Side-chain substitutions in a minibinder against a CENP-V/GFA domain protein

The starting design is a helical minibinder of 74 residues. It lays its second and third helices, and the loop between them, against a CENP-V/GFA domain-containing protein from Alphaproteobacteria. All structures and outcomes described here are computed predictions, untested by experiment.

Target sequence: MSEQHEGGCLCGATRYVFSGAPRFAIRCYCRDCQRVSGGGHAPQIAVGRDGLTVTGALKIHRRTAESGSDLEFGFCGECGSPLTKSTSRAPEIAFLYVGSLDNPAIVAEFKPVFEAARQPWDQG

Starting binder sequence: QSLPELVEEAEEELERELRAGRMTANQAMDEAIRIFDREAPNNADAPWGLGKVLVFIGNTAEEVEEELRRRHHR

Structure prediction before any mutation:
Amino acid sequence: MSEQHEGGCLCGATRYVFSGAPRFAIRCYCRDCQRVSGGGHAPQIAVGRDGLTVTGALKIHRRTAESGSDLEFGFCGECGSPLTKSTSRAPEIAFLYVGSLDNPAIVAEFKPVFEAARQPWDQG
Amino acid sequence: QSLPELVEEAEEELERELRAGRMTANQAMDEAIRIFDREAPNNADAPWGLGKVLVFIGNTAEEVEEELRRRHHR
Repeated sequence: MSEQHEGGCLCGATRYVFSGAPRFAIRCYCRDCQRVSGGGHAPQIAVGRDGLTVTGALKIHRRTAESGSDLEFGFCGECGSPLTKSTSRAPEIAFLYVGSLDNPAIVAEFKPVFEAARQPWDQG
Repeated sequence: QSLPELVEEAEEELERELRAGRMTANQAMDEAIRIFDREAPNNADAPWGLGKVLVFIGNTAEEVEEELRRRHHR
């Protein structure tokens, strides 16, 4: 039986639950992830969208990428915490920012991606 | 090369490697990351494309493992 995992924003107004193991975990160093997270990279997990439920004050920032795909960035409308990311070209998956998990330690290993954009001060 | 084309080519290449037994799933995921770092380093959409390929790798590896178990008749 798959285990349930929960997370949410800083203020508690937006929560989520998903079941099962993350499909994969990455640390993304791209500039977009730096801007969204406010740090040097964004640790995130991919989960099946079918098993993900988000409730509360989720607000969506939408952007069309140069390639034409619709990108959605989910954050708490009350406190601004970044929570989710998704794209219209892969509707079966959603990304969750690991810092928003109630227990981030469930993620043991990450694959670093887009390291060419890593800032020199971000050695971790 | 467009991002959808890159996704298709990566999936085709990595599926061949997985089914031939030349790569494990973990190796194929590492190779997918290298492909996208090389071919789409500044593309804002690249994370969704990579994510789709990584899911595909996991599914394909499960299929290969199931097929091998059937062949061994245990």

From helix 2, the binder's Asn26, Met29, Asp30 and Ile33 surround target Lys111, while Asp37 hydrogen bonds to the backbone of target Phe114. Asp45, in the binder's loop, hydrogen bonds to target Ser67 and Ser69. Helix 3 presents a largely nonpolar face to target Phe24, Thr87, Ile93, Val113 and Phe114. Each variant is made from, and compared with, the best design so far, called the template.

Ile33Thr, in helix 2, is predicted to impair binding severely. Isoleucine lies against target Lys111 and Val113, whereas the threonine variant cannot be placed reliably on the target. A shorter, more polar side chain probably covers the valine and the hydrocarbon stem of the lysine poorly.

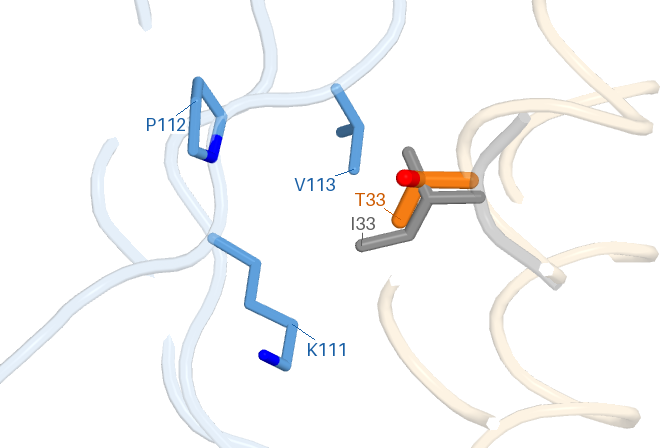
Ile33Thr is shown with the old side chain in gray, the new one in orange, and target Lys111, Pro112 and Val113 in blue. The close-ups each come from a single predicted structure, whose polar contacts are dashed; some don't hold up in repeat predictions, and the text doesn't count them.

With Asp37Phe and Trp48His together, computed binding goes down sharply. In the template, Asp37 bonds to the backbone of target Phe114 and Trp48, in helix 3, rests against target Thr87. Phenylalanine cannot form that hydrogen bond and histidine offers less surface than tryptophan, but the variant has no dependable binding mode, and neither mutation can be singled out.

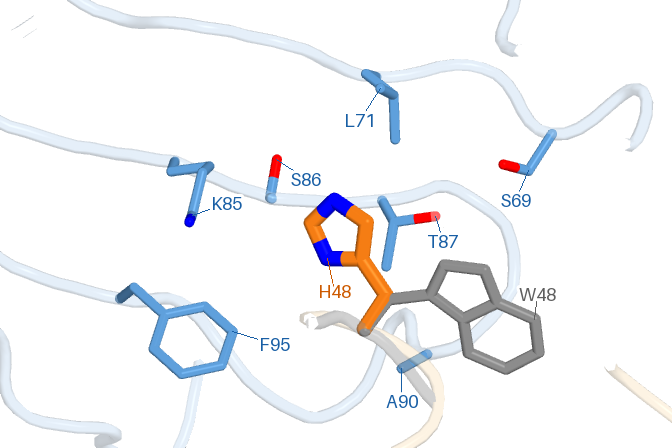
Trp48His is shown near target Leu71, Lys85 and Thr87, with the variant superimposed on the template's pose.

The pair Asp37Leu and Asp45Thr is predicted to be strongly deleterious. It removes the carboxylates that bond to target Phe114, Ser67 and Ser69, and the binder's placement becomes uncertain. These directional bonds may help to align the two proteins, although their separate contributions are unresolved.

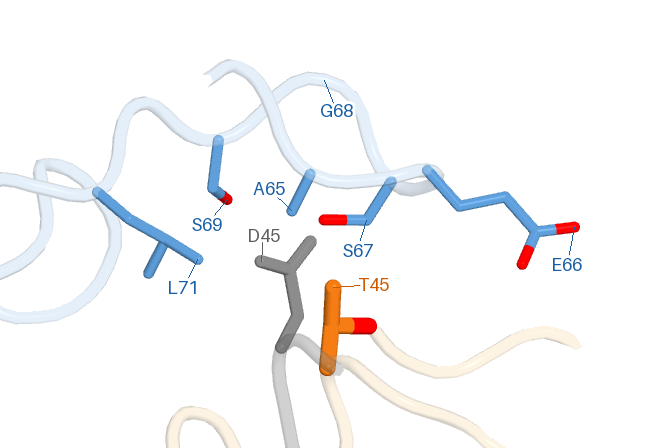
Asp45Thr is shown beside target Ala65, Ser67 and Ser69.

Leu50Met, in helix 3, is predicted to be neutral. Methionine meets target Val113 and Phe114 just as leucine does, a reasonable result for a flexible nonpolar side chain of similar volume. The starting design remains the template.

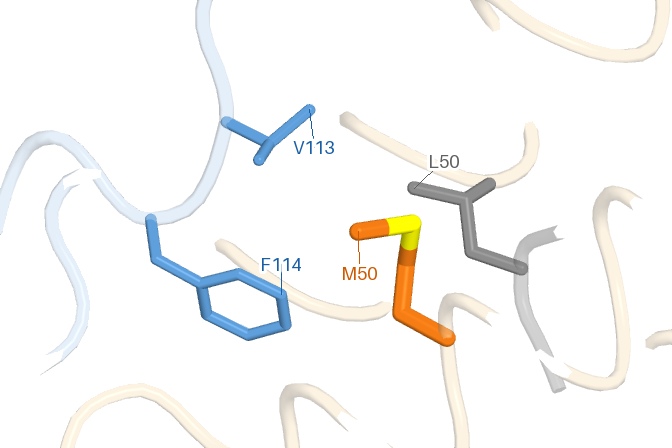
Leu50Met is shown with target Val113 and Phe114.

When Asn42Pro is combined with Gly58Leu, predicted affinity increases. Loop position 42 makes no lasting contact with the target before or after. In helix 3, leucine reaches target Arg23 where glycine had no steady partner; binder Asn59 also gains a hydrogen bond to that arginine, and binder Val55 a contact with target Glu92. Leucine may add surface and steady the helix, and proline may stiffen the loop, so either could contribute. Both mutations enter the template.

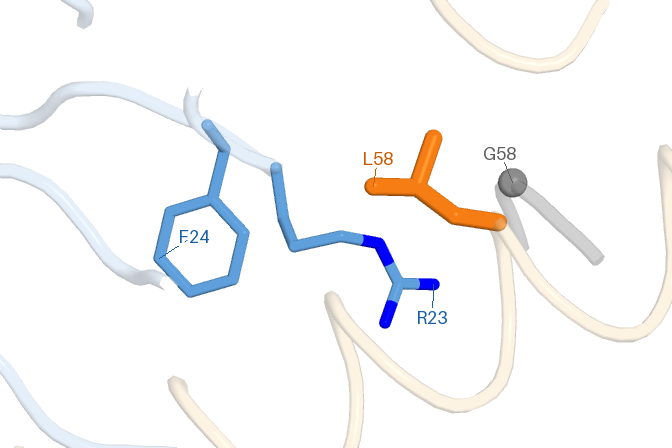
Gly58Leu is shown with target Arg23 and Phe24.

Val55Leu leaves computed binding about the same. Valine, in helix 3, touches target Phe24, Glu92 and Ile93. Leucine keeps the glutamate and isoleucine contacts but loses the phenylalanine, so its extra carbon brings no evident gain. Valine stays.

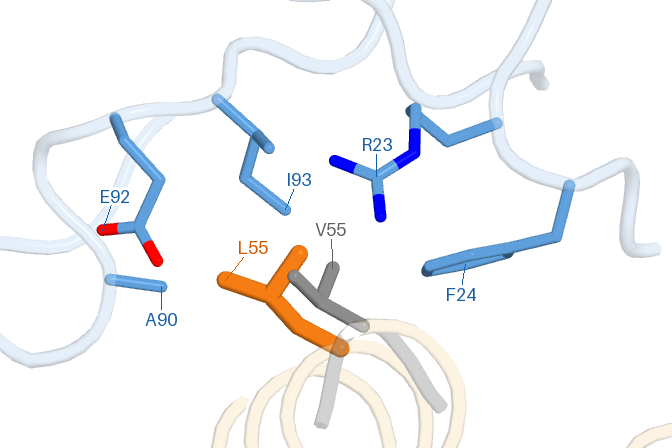
Val55Leu is shown among target Phe24, Glu92 and Ile93.

Predicted affinity decreases with Leu50Ala. Alanine still touches target Phe114 but no longer reaches Val113. Taken with the methionine result, this suggests that position 50 needs enough length to span both target residues.

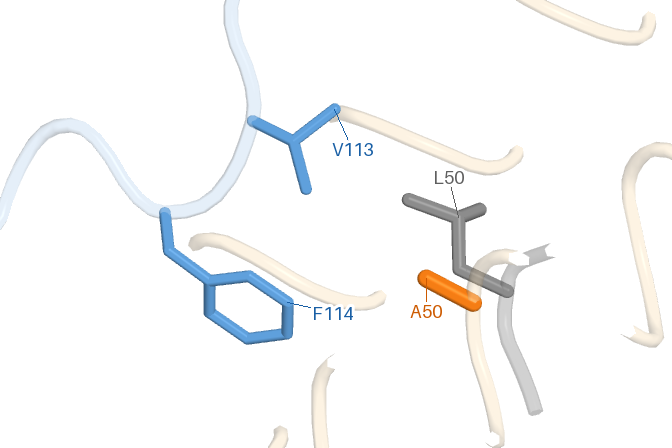
Leu50Ala is shown opposite target Val113 and Phe114.

Asn26His with Ile33Arg is predicted to be highly damaging. In the template, Asn26 hydrogen bonds to target Lys111, and Ile33 covers that lysine and target Val113; the variant yields no trustworthy complex. Arginine would bring positive charge near the lysine and, like threonine, put a polar group at a nonpolar contact, though the histidine may share responsibility.

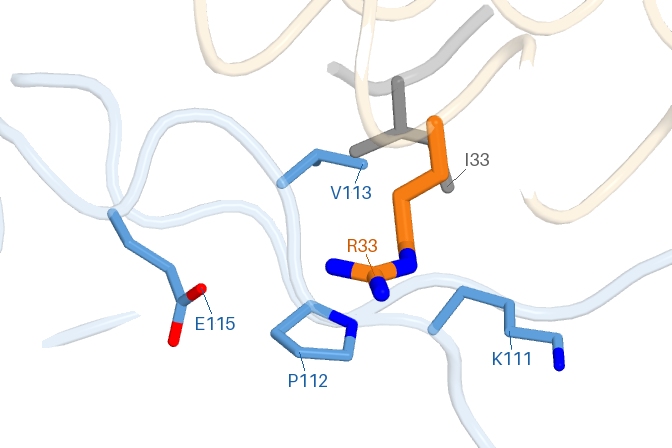
Ile33Arg is shown with target Lys111, Val113 and Glu115.

Computed binding goes down steeply for Leu3Gln with Asp37Tyr. In helix 1, glutamine makes fuller contact with target Ser67 than leucine did. Asp37 only grazes target Phe114 and Glu115 in this template, and tyrosine settles against the glutamate. These contacts do not explain the loss.

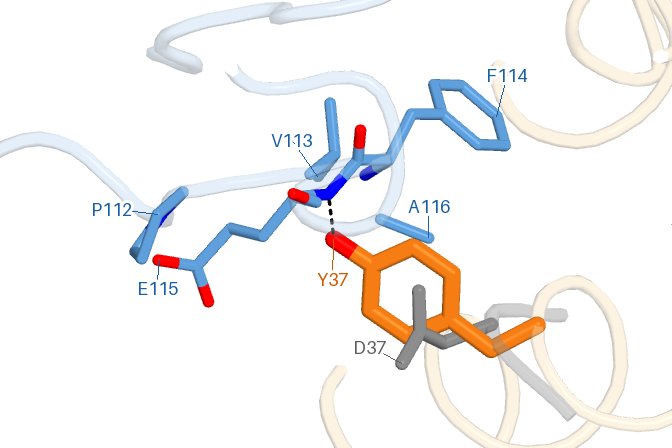
Asp37Tyr is shown near target Phe114 and Glu115.

Pro4Arg together with Leu50Phe is predicted to impair binding. Proline, in helix 1, brushes target Arg89, while its replacement finds no steady partner. Phenylalanine retains leucine's contacts with target Val113 and Phe114. The rigid ring may fit less well, or the arginine may be unfavorable, but the contacts do not settle the matter.

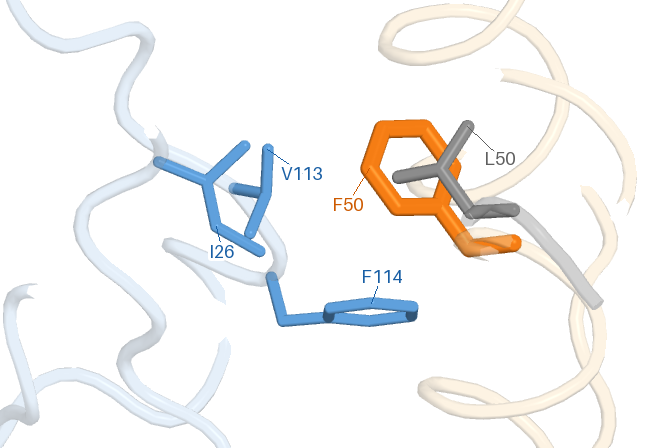
Leu50Phe is shown with target Ile26, Val113 and Phe114.

Val55Ile is predicted to be tolerated, without benefit. Isoleucine keeps target Phe24 and Ile93 and exchanges a contact with target Glu92 for one with Arg23. As with leucine, an added carbon seems merely to redistribute contact, and the template is unchanged.

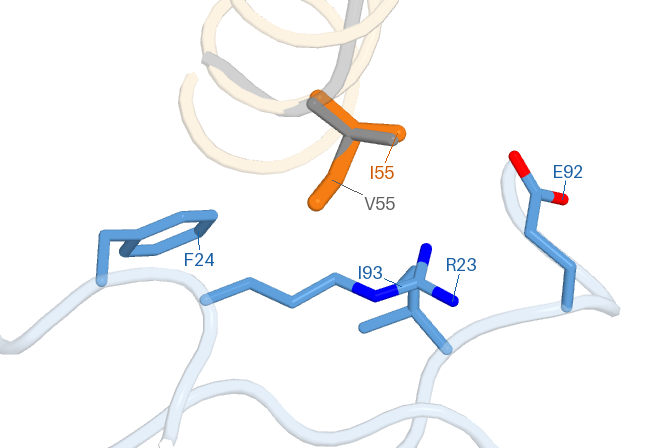
Val55Ile is shown among target Arg23, Phe24, Glu92 and Ile93.

The loop mutation Ala44Lys has little effect on predicted affinity. Alanine scarcely reaches target Asp32 and Arg63, whereas lysine lies against both. Its positive charge comes close to that of the arginine, however, which may cancel the value of the added contact. It is not carried forward.

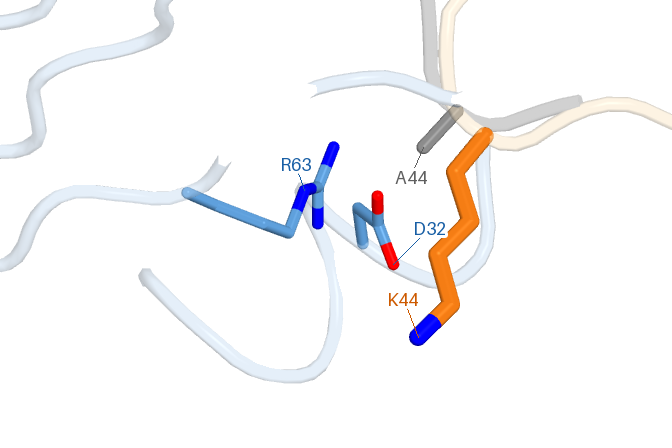
Ala44Lys is shown with target Asp32 and Arg63.

The variant carrying Asn26Gln and Asp45Leu is predicted to be deleterious. Glutamine preserves the hydrogen bond to target Lys111. Leucine keeps contact with target Ala65 and reaches Leu71, but gives up aspartate's hydrogen bonds to target Ser67 and Ser69. Their loss is a plausible cause, although the leucine is not examined alone.

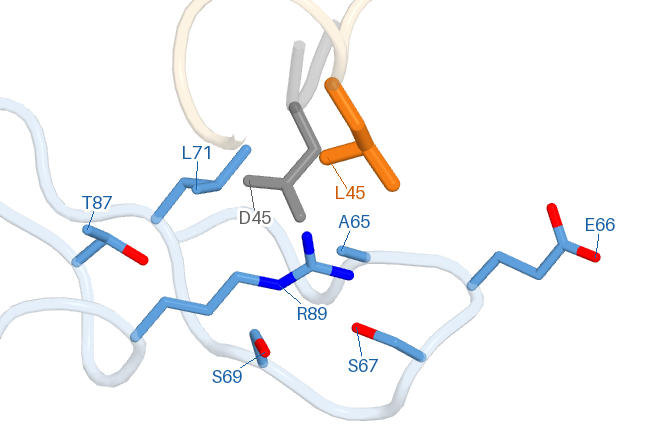
Asp45Leu is shown with target Ala65, Ser67, Ser69 and Leu71.

With Met29Glu and Val55Lys, predicted affinity decreases greatly. In the template, Met29 lies along target Lys111, and Val55 meets target Phe24, Glu92 and Ile93. The variant has no reliable docked arrangement. Each new charge has a potential partner of opposite sign nearby, but pairing may not repay the cost of stripping water from charged groups at these sites.

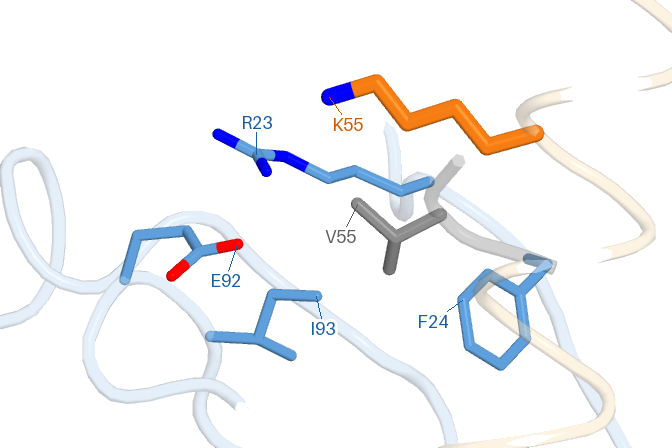
Val55Lys is shown near target Phe24, Glu92 and Ile93.

Val55Trp is predicted to improve binding greatly. Tryptophan retains valine's contacts with target Phe24, Glu92 and Ile93 and extends to the target's Arg23, Ala46, Val47 and Gly48. Elsewhere, binder Asp45 gains contact with target Leu71. Because this is a single mutation, the gain can be assigned to it. The broad indole ring apparently covers a stretch of the target's strands that valine, leucine and isoleucine are too small to span. Trp55 joins the template.

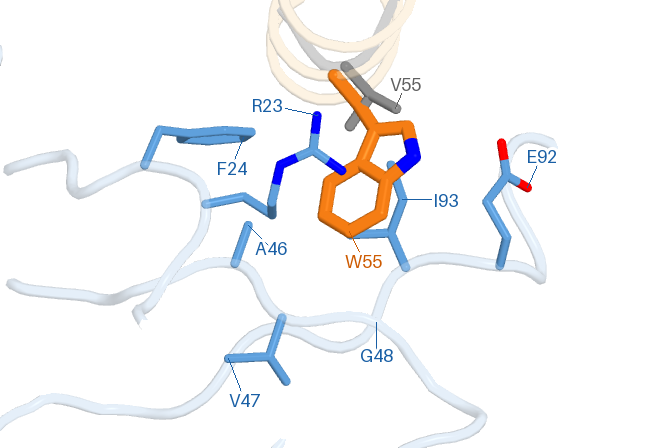
Val55Trp is shown with target Arg23, Phe24, Ala46, Val47, Gly48, Glu92 and Ile93.

Asn26Tyr with Trp48His is predicted to be neutral. Tyrosine leans against target Lys111 and hydrogen bonds to target Glu109 in place of the lysine. Tryptophan at position 48 touches target Leu71, Phe73, Lys85 and Thr87 in this template, and histidine keeps only the leucine and threonine. Both mutations may be mild, or one may offset the other. Neither is retained.

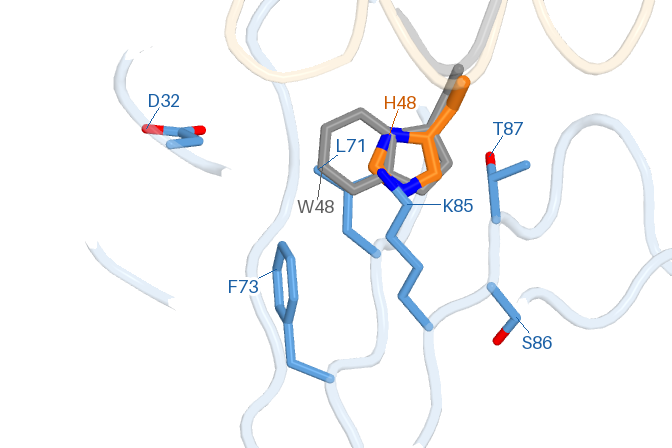
Trp48His is shown with target Leu71, Phe73, Lys85 and Thr87.

For Phe36Glu with Ala44Leu, computed binding goes down by a large margin. Glutamate, in helix 2, still touches target Phe114, but replaces an aromatic partner with a charged one. Alanine at position 44 has only marginal contact with target Asp32 and Arg63, and leucine only with the aspartate. A carboxylate against the nonpolar ring is a plausible liability, though this variant does not isolate it.

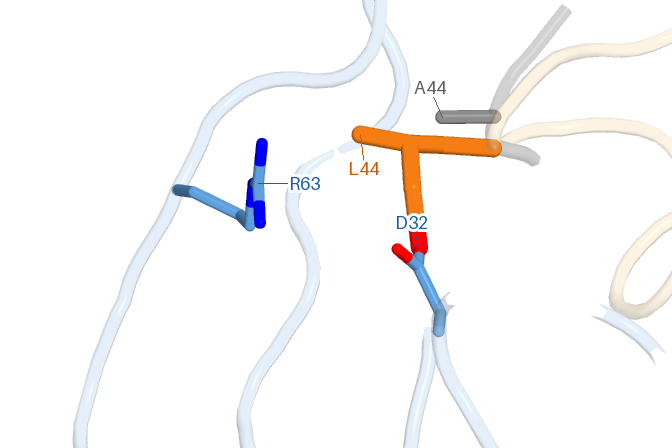
Ala44Leu is shown with target Asp32 and Arg63.

Ala44Leu with Trp48Met is predicted to be beneficial. Leucine now nestles against target Asp32, Arg63, Leu71 and Phe73, and its backbone hydrogen bonds to target Glu66. Methionine keeps target Leu71, Lys85 and Thr87, gives up Phe73, and adds Ser86 and Phe95. Binder Pro4 and Ala40 gain contacts with target Arg89 and Phe114, respectively, while binder Ala46 and Pro47 lose theirs with target Phe114 and Cys30. The same leucine made little contact in the preceding variant, so the slimmer methionine may let the loop seat differently. Both mutations are kept, and the credit belongs to the pair.

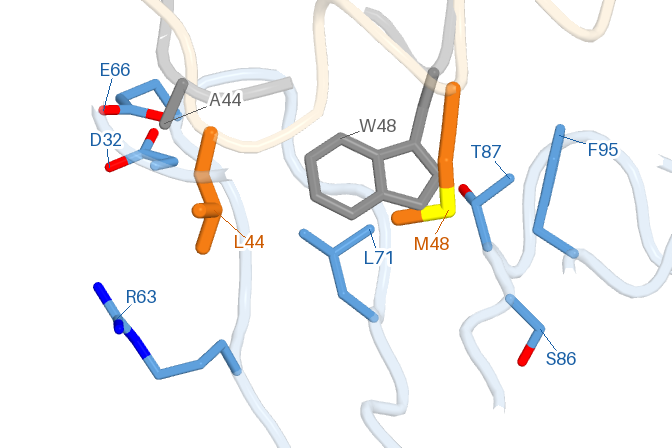
Trp48Met and Ala44Leu are shown with target Asp32, Arg63, Glu66, Leu71, Ser86, Thr87 and Phe95.

The best design of the series thus carries Asn42Pro, Ala44Leu, Trp48Met, Val55Trp and Gly58Leu. Its interface is modelled with confidence, and its predicted binding is far better than that of the starting design.

Final binder sequence: QSLPELVEEAEEELERELRAGRMTANQAMDEAIRIFDREAPPNLDAPMGLGKVLWFILNTAEEVEEELRRRHHR

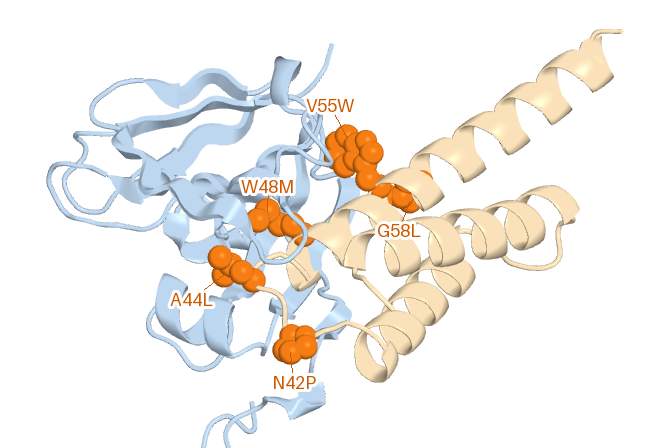
The final complex is shown with the target in pale blue, the binder in pale orange, and side chains that differ from the start as orange spheres.

Against this target, the predictions favor a nonpolar face on helix 3 with each side chain sized to its site. The clearest preference is for tryptophan at binder position 55, spreading across the surface around target Phe24 and Ile93. Position 50 suits leucine or methionine, long enough to span target Val113 and Phe114. Binder Leu44 and Met48 are favored together around target Leu71, and binder Leu58, beside target Arg23, is favored in company with Pro42 in the loop.

In helix 2 and the loop, the predictions favor keeping Ile33 against target Lys111 and Val113. On the less direct evidence of paired mutations, they also favor nonpolar Met29, aromatic Phe36, and aspartates at positions 37 and 45, which can hydrogen bond to the target's Phe114 backbone and to its Ser67 and Ser69. The changes to avoid, by the same predictions, are replacing those aspartates, shortening position 50 to alanine, making position 33 polar, and introducing charge at positions 29, 36 or 55.